# Designing an antibody Fv against Clostridium Veg

Our target was the Veg protein from Clostridium, possibly just one domain of it.

Target sequence: MELNKTIATIKKDIQNHLGEKVTLKANGGRKKILVNDGVIESVHPSIFVVRLENDTQRTVTYSYSDVLTKTVLLYYPV

The site ran from a short helix through Leu18 into a strand bearing Gly19, Glu20 and Lys21, and took in Val39 to Val43 and the stretch from Arg51 to Thr56.

Starting antibody: VH: QVQLQESGPGLVKPSETLSLTCAVSGYSISSPIFWGWIRQPPGKGLEWIGSIYYNGITKYNPSLKSRVTISVDTSKNQFSLKLSSVTAADTAVYYCAGIEIVYLSVENWGQGTLVTVSS VL: QSVLTQPPSVSAAPGQKVTISCSGSSSNIGRYSVSWYQQLPGTAPKRLIYDNNKRSSGIPDRFSGSKSGTSATLGITGLQTGDEADYYCGTSDSGARLVFGGGTKLEIK

The predicted pose of the binder on its target:
Amino acid sequence: MELNKTIATIKKDIQNHLGEKVTLKANGGRKKILVNDGVIESVHPSIFVVRLENDTQRTVTYSYSDVLTKTVLLYYPV
Amino acid sequence: QVQLQESGPGLVKPSETLSLTCAVSGYSISSPIFWGWIRQPPGKGLEWIGSIYYNGITKYNPSLKSRVTISVDTSKNQFSLKLSSVTAADTAVYYCAGIEIVYLSVENWGQGTLVTVSS
Amino acid sequence: QSVLTQPPSVSAAPGQKVTISCSGSSSNIGRYSVSWYQQLPGTAPKRLIYDNNKRSSGIPDRFSGSKSGTSATLGITGLQTGDEADYYCGTSDSGARLVFGGGTKLEIK
């Protein structure tokens, strides 16, 4: 049985990892995979913000839809 | 200039609840950092008690988790510690702390307040 | 869960150098950044080093940090009598939890 993920479920999961390390893998276009390590800094109604570990003056922002469509993949350290 | 200042009773009776407040100035309590409590028994080392993130998510030291509550009052720009069922082992200097999220290091420390648990 | 081990004390003469070790495990130092704190007598701790080897603002470059495997080291050169203090290492073990070493007393003789 396939379980349908919802935006609410994805937001809840990300919210449970606020302040925690995450690896983001996203399609950067032209067959590039963008890999960023950072910390989930904040959540908002439709987006979340990750503070970059290698450049703490910078953040990257993705929508929960980006996670739903697998445009960005989240990996949490074990 | 971020400043953290602890306040609360310096003497608590055994079995009662230790209650402290940290006033934050020069910085918003709603900022995306962890606000924490760290204690130091006299002559001993540092022990992290717990932290709270701006959205109310708490992290607690497993050895204390059943007795600890940390909360935020955004209207007063303050956060607090309650430690229940105290014993003499809870006698310590209590520090409030600002913990940055990328490296989980304590960037800001309060001056500390001694809490003695005694009859 | 994990215990960070530091020597209880170290000593050296003014002008000399000293290192303070911090030994942990793969679940803490091996995975997370190390920070170092100085606690002068009668005062609150102050962060010296974060992210293994980065100095906090205003900390002179005679303070240095490094990490290898599951161990970290604080180095202090050009020792001054004002460096006499307790020194703590710190890191995370998981889920944004903080752990500290037992502390090292530096005596300047």
């Amino acid at each position: 049985m396939e379980l349908n993920k919802t935006i609410a479920t994805i937001k809840k999961d990300i919210q449970n990892h606020l302040g925690e390390k995450v690896t983001l893998k996203a399609n950067g276009g032209r067959k590039k995979i963008l890999v960023n390590d950072g910390v989930i800094e904040s959540v908002h109604p439709s987006i979340f913000v990750v503070r970059l570990e290698n450049d703490t003056q910078r953040t990257v922002t993705y929508s929960y839809s980006d996670v739903l469509t697998k445009t960005v993949l989240l990996y949490y350290p074990v | 200039q971020v400043q953290l200042q602890e306040s609360g009773p310096g003497l608590v009776k055994p079995s009662e609840t230790l209650s402290l407040t940290c006033a934050v100035s020069g910085y918003s309590i709603s900022s995306p950092i962890f606000w924490g409590w760290i204690r130091q028994p006299p002559g001993k080392g540092l022990e992290w008690i717990g932290s709270i993130y701006y959205n109310g998510i708490t992290k607690y030291n497993p050895s204390l988790k059943s007795r600890v509550t940390i909360s935020v009052d955004t209207s007063k720009n303050q956060f607090s510690l309650k430690l229940s069922s105290v014993t003499a082992a809870d006698t310590a200097v209590y520090y409030c702390a600002g913990i940055e999220i990328v490296y989980l290091s304590v960037e800001n420390w309060g001056q500390g307040t001694l809490v003695t648990v005694s009859s | 869960q994990s215990v960070l081990t530091q020597p209880p004390s170290v000593s050296a003469a003014p002008g000399q150098k000293v290192t303070i070790s911090c030994s942990g495990s793969s679940s803490n130092i091996g995975r997370y950044s190390v920070s170092w704190y100085q606690q002068l007598p009668g005062t609150a701790p102050k962060r010296l080093i974060y992210d293994n080897n980065k100095r906090s603002s205003g900390i002179p470059d005679r303070f240095s940090g490094s990490k290898s495997g599951t161990s970290a080291t604080l180095g202090i050169t050009g020792l001054q009598t004002g460096d006499e203090a307790d020194y703590y290492c710190g890191t995370s073990d998981s889920g944004a939890r903080l752990v500290f070493g037992g502390g090292t007393k530096l005596e300047i003789k």

All the structures and binding effects here were computed rather than measured, and they may be mistaken. Antibody residues carry a VH or VL label and are numbered sequentially along each chain; unlabelled residues belong to the target. Each candidate was built from the best design so far, the incumbent, and compared with it.

## 1. VL Tyr32→Trp

According to the prediction, VL Tyr32→Trp bound no differently from the starting design. Both rings rested against Lys21, so enlarging this CDR-L1 residue apparently added little. The tyrosine stayed.

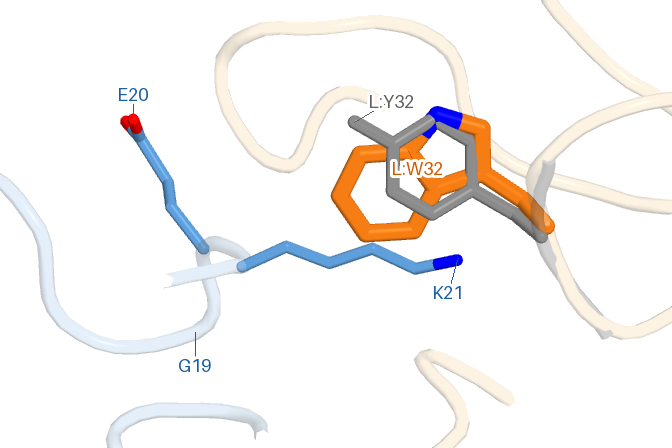
VL Tyr32→Trp near Gly19, Glu20 and Lys21, with the old binder laid onto the new pose, the old side chain gray, the new one orange and target residues blue. In every panel, a dashed line is a polar contact in that particular model; the text goes by what most predictions agree on, which may be fewer bonds.

## 2. VH Glu100→Leu

Under VH Glu100→Leu, predicted affinity went up. Neither residue at this CDR-H3 position touched the target consistently, although VH Tyr53 gained a hydrogen bond to the Val43 backbone. The effect was presumably indirect, perhaps through loop shape or removing a charge near an acidic surface. This became the incumbent.

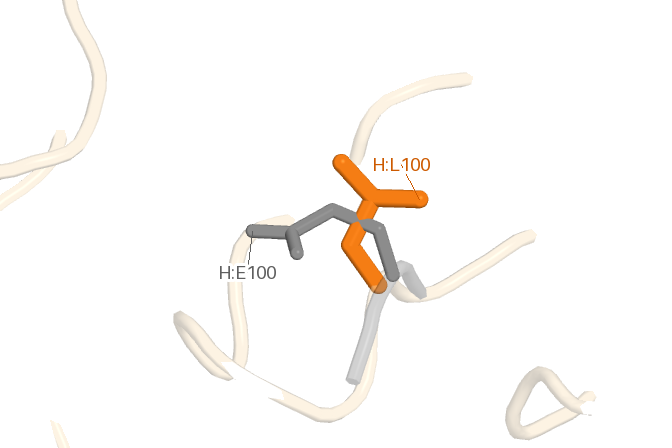
VH Glu100→Leu, with the old binder laid onto the new pose and no target residue near enough to draw.

## 3. VH Ile57→Tyr

For VH Ile57→Tyr, the computed verdict was neutral. In CDR-H2, isoleucine had touched Gln15, and tyrosine also reached Asn16 and Leu18. But VH Lys59 lost its hydrogen bonds to the backbone of those two residues, so gains and losses may have cancelled. The isoleucine stayed.

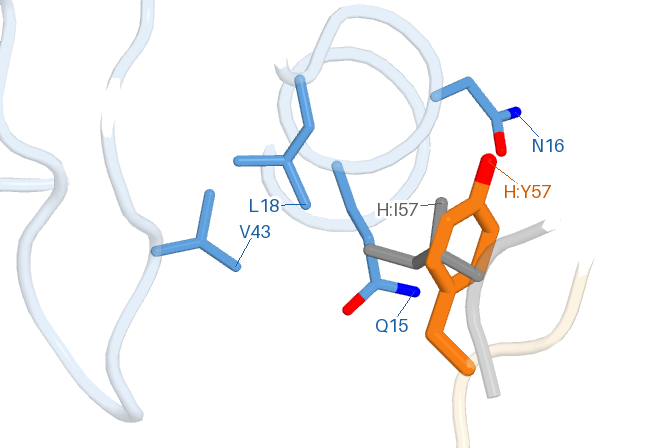
VH Ile57→Tyr beside Gln15, Asn16, Leu18 and Val43.

## 4. VH Ile101→Asp and VL Gly95→Phe

Together, VH Ile101→Asp and VL Gly95→Phe gave a severely impaired binder in the prediction, with no reliable pose. The CDR-H3 isoleucine had lain against Leu18 and Glu41, while the CDR-L3 glycine grazed Glu20. A carboxylate beside Glu41 or a bulky ring beside Glu20 could each have hurt; the pair could not tell us which. Neither was kept.

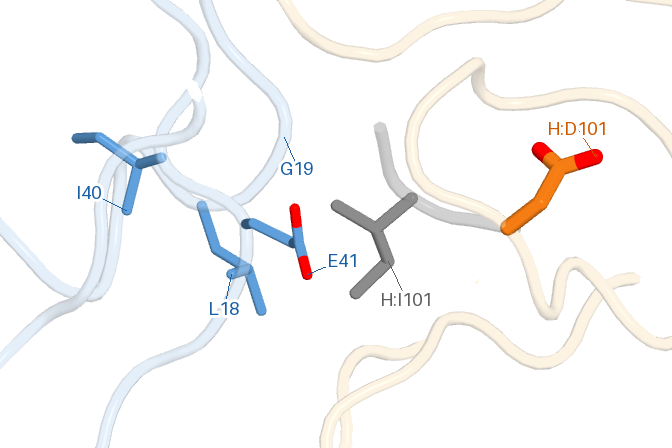
VH Ile101→Asp near Leu18, Gly19, Ile40 and Glu41, with the variant laid onto the earlier design's pose.

## 5. VH Pro32→Asn

With VH Pro32→Asn, the modelled interaction was strengthened. This CDR-H1 proline had only brushed Glu41 and Ser42. Asparagine settled against Ser42 and hydrogen-bonded to the Glu41 backbone, plausibly because its amide can donate to an exposed strand edge. It was carried forward.

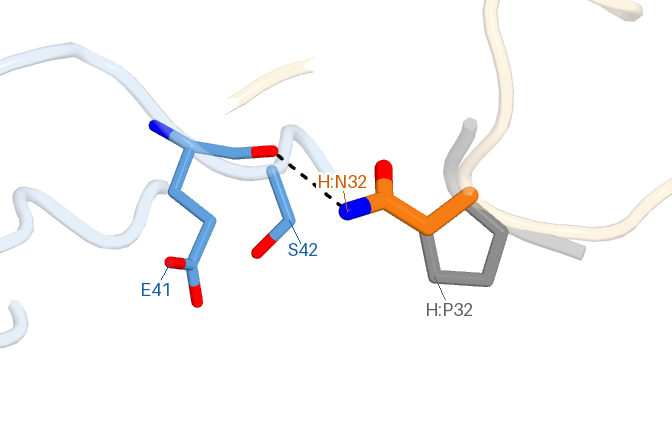
VH Pro32→Asn beside Glu41 and Ser42.

## 6. VH Tyr53→Ile

The antibody bearing VH Tyr53→Ile was expected to stick far less well. This CDR-H2 tyrosine had covered Leu18 and Val43, whereas isoleucine reached only Leu18. VH Asn32 and VH Lys59 also each lost a hydrogen bond to the target's backbone. Hydrophobicity alone seemed insufficient, and the tyrosine stayed.

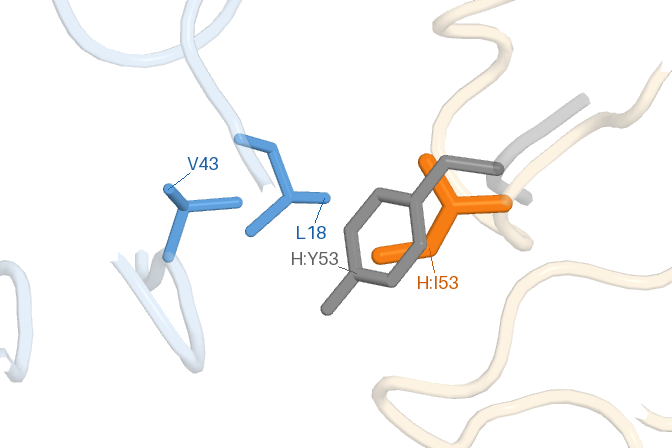
VH Tyr53→Ile beside Leu18 and Val43.

## 7. VH Tyr53→His

The prediction had VH Tyr53→His binding about as well as the incumbent. Histidine also touched only Leu18, but the surrounding contacts survived. That suggested a flat ring mattered more than reaching Val43. The incumbent stood.

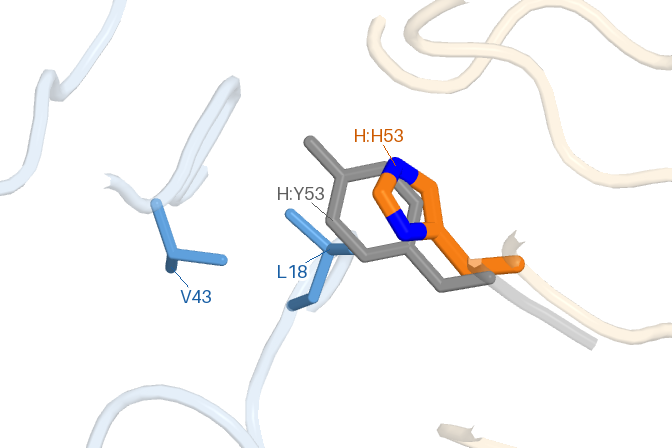
VH Tyr53→His beside Leu18 and Val43.

## 8. VH Val102→Gly and VL Gly95→Arg

Under VH Val102→Gly with VL Gly95→Arg, computed affinity rose. In CDR-H3, valine had leaned on Arg51; glycine only skimmed Val39, Glu41 and Arg51, and VH Tyr103 now lay against Arg51. The new arginine packed and formed a salt bridge with Glu20, which its predecessor had scarcely reached.

VL Asp51 also gained a hydrogen bond to Thr56, and VL Ser94 a backbone-to-backbone one with Lys21. This comparison could not divide the credit, and both substitutions entered the incumbent.

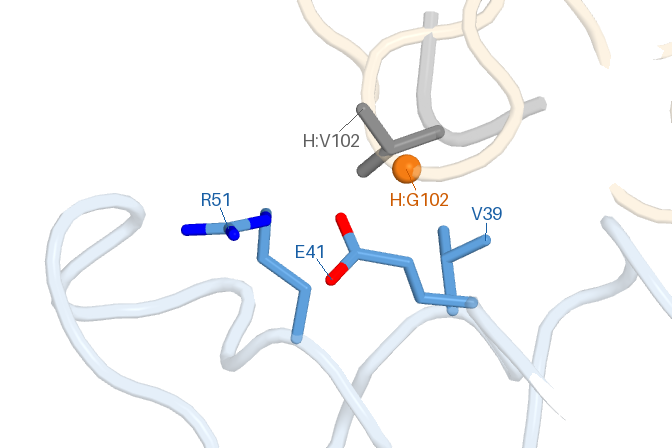
VH Val102→Gly beside Val39, Glu41 and Arg51.

## 9. VL Ala96→Ser

VL Ala96→Ser was computed to be strongly destabilizing for binding. Like alanine, serine sat against Gly19, and it added hydrogen bonds to the Gly19 and Glu20 backbone. Yet VL Ser94 lost its packing with Pro77, and VL Arg95 with Glu20. Perhaps accommodating the hydroxyl shifted CDR-L3. The alanine stayed.

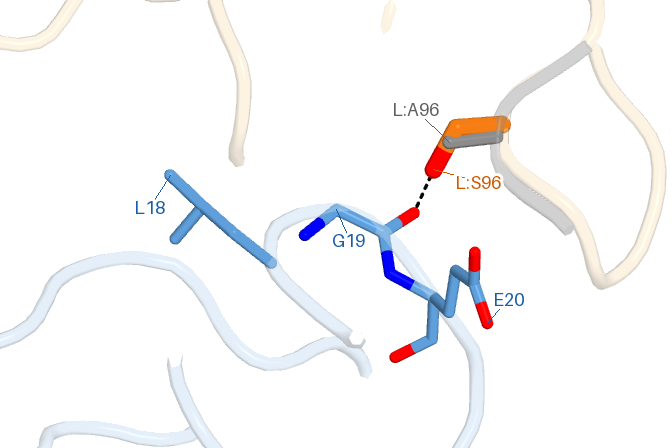
VL Ala96→Ser beside Leu18, Gly19 and Glu20.

## 10. VL Arg95→Gly

The reversion VL Arg95→Gly yielded a much poorer predicted binder. The packing and salt bridge with Glu20 vanished, and VL Ser94 let go of Lys21 and Pro77. This isolated the arginine's value, at least with VH Gly102 present, and it was retained.

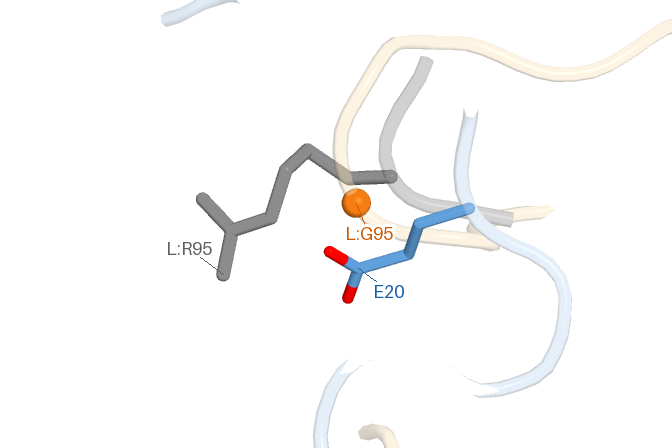
VL Arg95→Gly beside Glu20.

## 11. VH Tyr103→Asn

With VH Tyr103→Asn, the modelled interaction was weakened. The CDR-H3 tyrosine had both packed against Arg51 and hydrogen-bonded to it. Asparagine, probably too short and lacking an aromatic face, made no lasting contact. The tyrosine stayed.

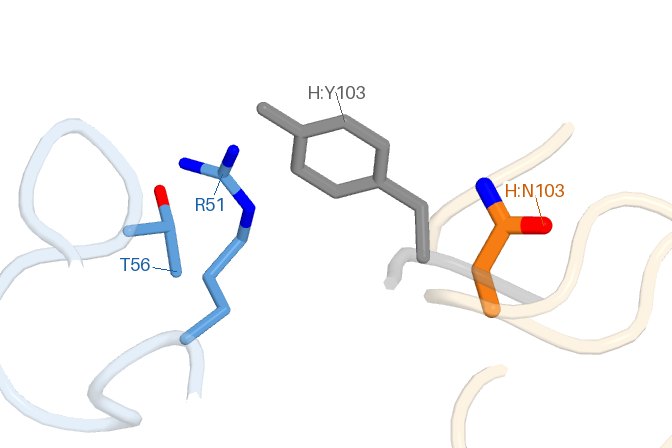
VH Tyr103→Asn near Arg51 and Thr56.

## 12. VH Leu104→Val

The antibody bearing VH Leu104→Val was expected to hold on far more weakly. Leucine had only grazed Gly19 and valine made no consistent contact, which hardly explained so large a drop. However, VL Arg95 lost Glu20, hinting that this CDR-H3 leucine supported the neighboring loop. It was kept.

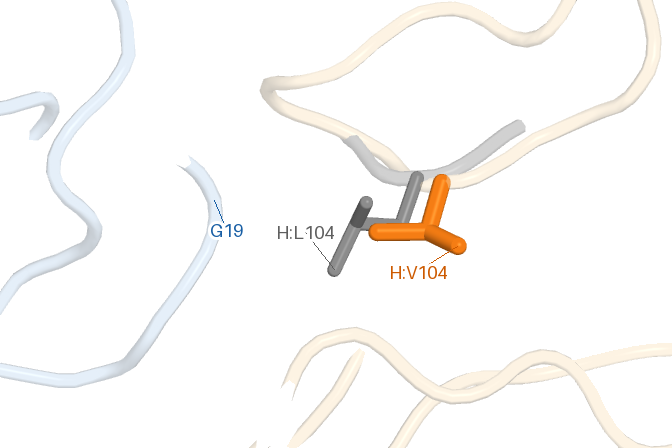
VH Leu104→Val near Gly19.

## 13. VL Ser94→Asp

According to the prediction, VL Ser94→Asp bound much like the incumbent. Aspartate preserved the backbone bond with Lys21 and the Pro77 contact, and added packing on Lys21. Meanwhile VL Tyr32 lost Lys21 and VL Arg95 lost its salt bridge, possibly offsetting any gain. The serine stayed.

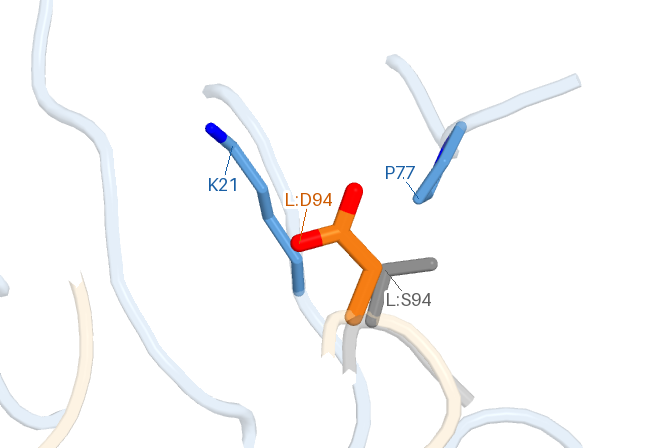
VL Ser94→Asp beside Lys21 and Pro77.

## 14. VH Gly102→Asp

Under VH Gly102→Asp, predicted affinity fell sharply, and no dependable pose emerged. Glycine had sat lightly by Val39, Glu41 and Arg51. Although Arg51 offered a positive partner, repulsion from Glu41 or strain in the loop may have dominated. The glycine stayed.

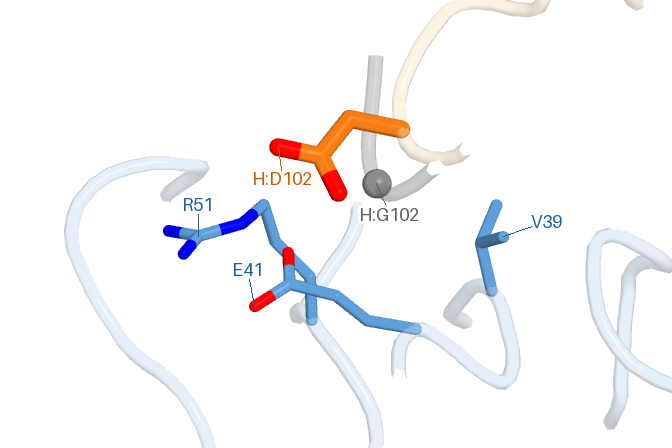
VH Gly102→Asp near Val39, Glu41 and Arg51.

## 15. VH Tyr53→Glu

VH Tyr53→Glu was computed to destabilize binding greatly, leaving the pose uncertain. A flexible, charged side chain was presumably a poor replacement for a ring lying on Leu18, consistent with histidine being tolerated where isoleucine was not. The incumbent stood.

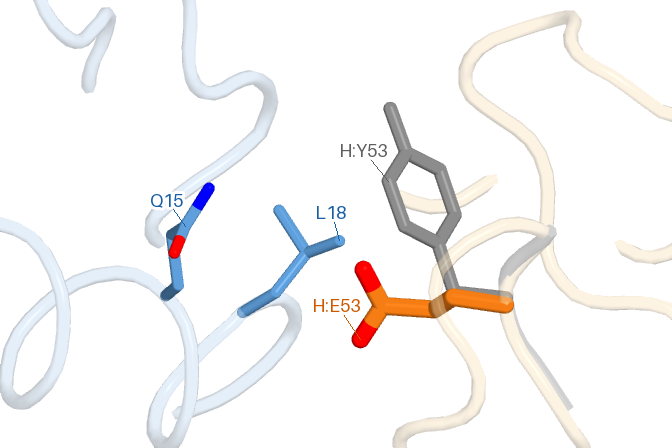
VH Tyr53→Glu near Gln15 and Leu18, with the variant laid onto the earlier design's pose.

## 16. VH Ile101→Val

VH Ile101→Val made a badly impaired binder in the model. Valine still touched Leu18 and Glu41, so the local contacts did not explain the loss. Further away, VL Ser94 released Lys21 and Pro77, and VL Lys54 bonded to Thr56, suggesting that one missing carbon altered how the antibody sat. The isoleucine stayed.

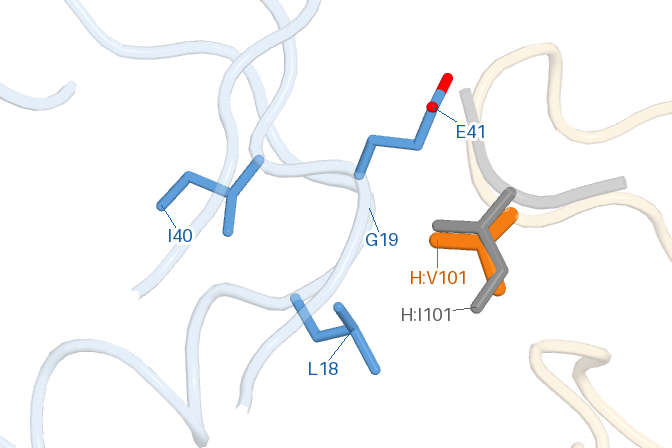
VH Ile101→Val beside Leu18, Gly19, Ile40 and Glu41.

## 17. VH Asn32→Asp

With VH Asn32→Asp, the predicted interaction was weakened. Aspartate kept the Ser42 contact but lost the hydrogen bond to the Glu41 backbone, and VL Ser94 again lost its contacts. Like the original proline, a carboxylate cannot donate a hydrogen bond, which likely mattered here. The asparagine stayed.

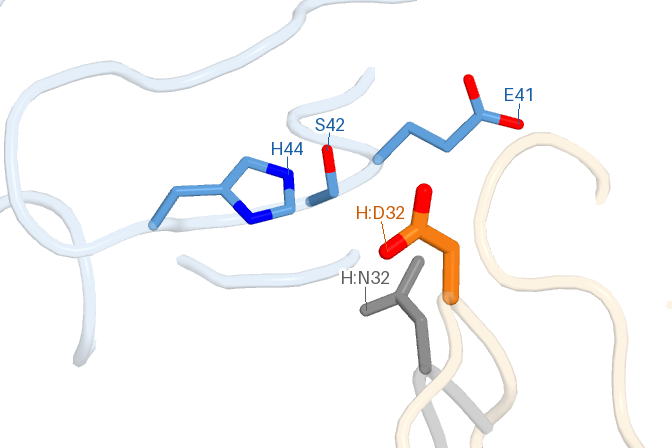
VH Asn32→Asp beside Glu41, Ser42 and His44.

## What this target wanted

The best design came from candidate 8 and carried VH Pro32→Asn, VH Glu100→Leu, VH Val102→Gly and VL Gly95→Arg. It was predicted to bind far better than the start, with moderate confidence in the modelled interface.

Final sequence: VH: QVQLQESGPGLVKPSETLSLTCAVSGYSISSNIFWGWIRQPPGKGLEWIGSIYYNGITKYNPSLKSRVTISVDTSKNQFSLKLSSVTAADTAVYYCAGILIGYLSVENWGQGTLVTVSS VL: QSVLTQPPSVSAAPGQKVTISCSGSSSNIGRYSVSWYQQLPGTAPKRLIYDNNKRSSGIPDRFSGSKSGTSATLGITGLQTGDEADYYCGTSDSRARLVFGGGTKLEIK

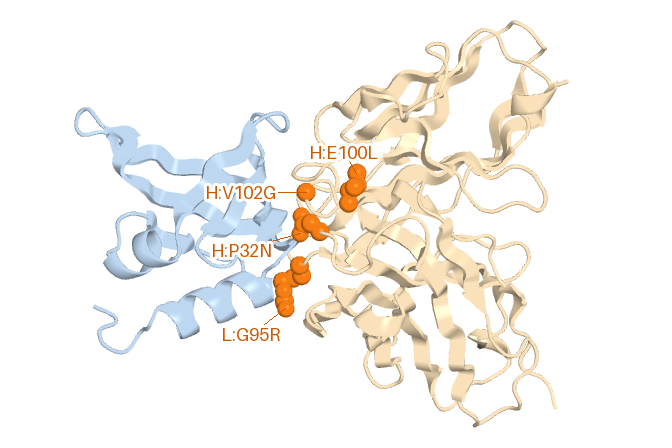
The final complex, with the target pale blue, the antibody pale orange and side chains differing from the start as orange spheres.

Around Leu18, the predictions favored an aromatic ring at VH 53 and isoleucine at VH 101. They favored a neutral hydrogen-bond donor at VH 32 for the Glu41 backbone, arginine at VL 95 for Glu20, and tyrosine at VH 103 for Arg51. Alanine suited VL 96, against Gly19. Leucines at VH 100 and VH 104 seemed to help indirectly, while glycine at VH 102 was favored only as part of a pair.

The predictions argued against acids at VH 32, VH 53 and VH 102, and against shortening the side chains at VH 101, VH 103 and VH 104. Larger rings at VL 32 and VH 57 brought no computed gain, and new contacts did not pay when neighboring residues lost theirs.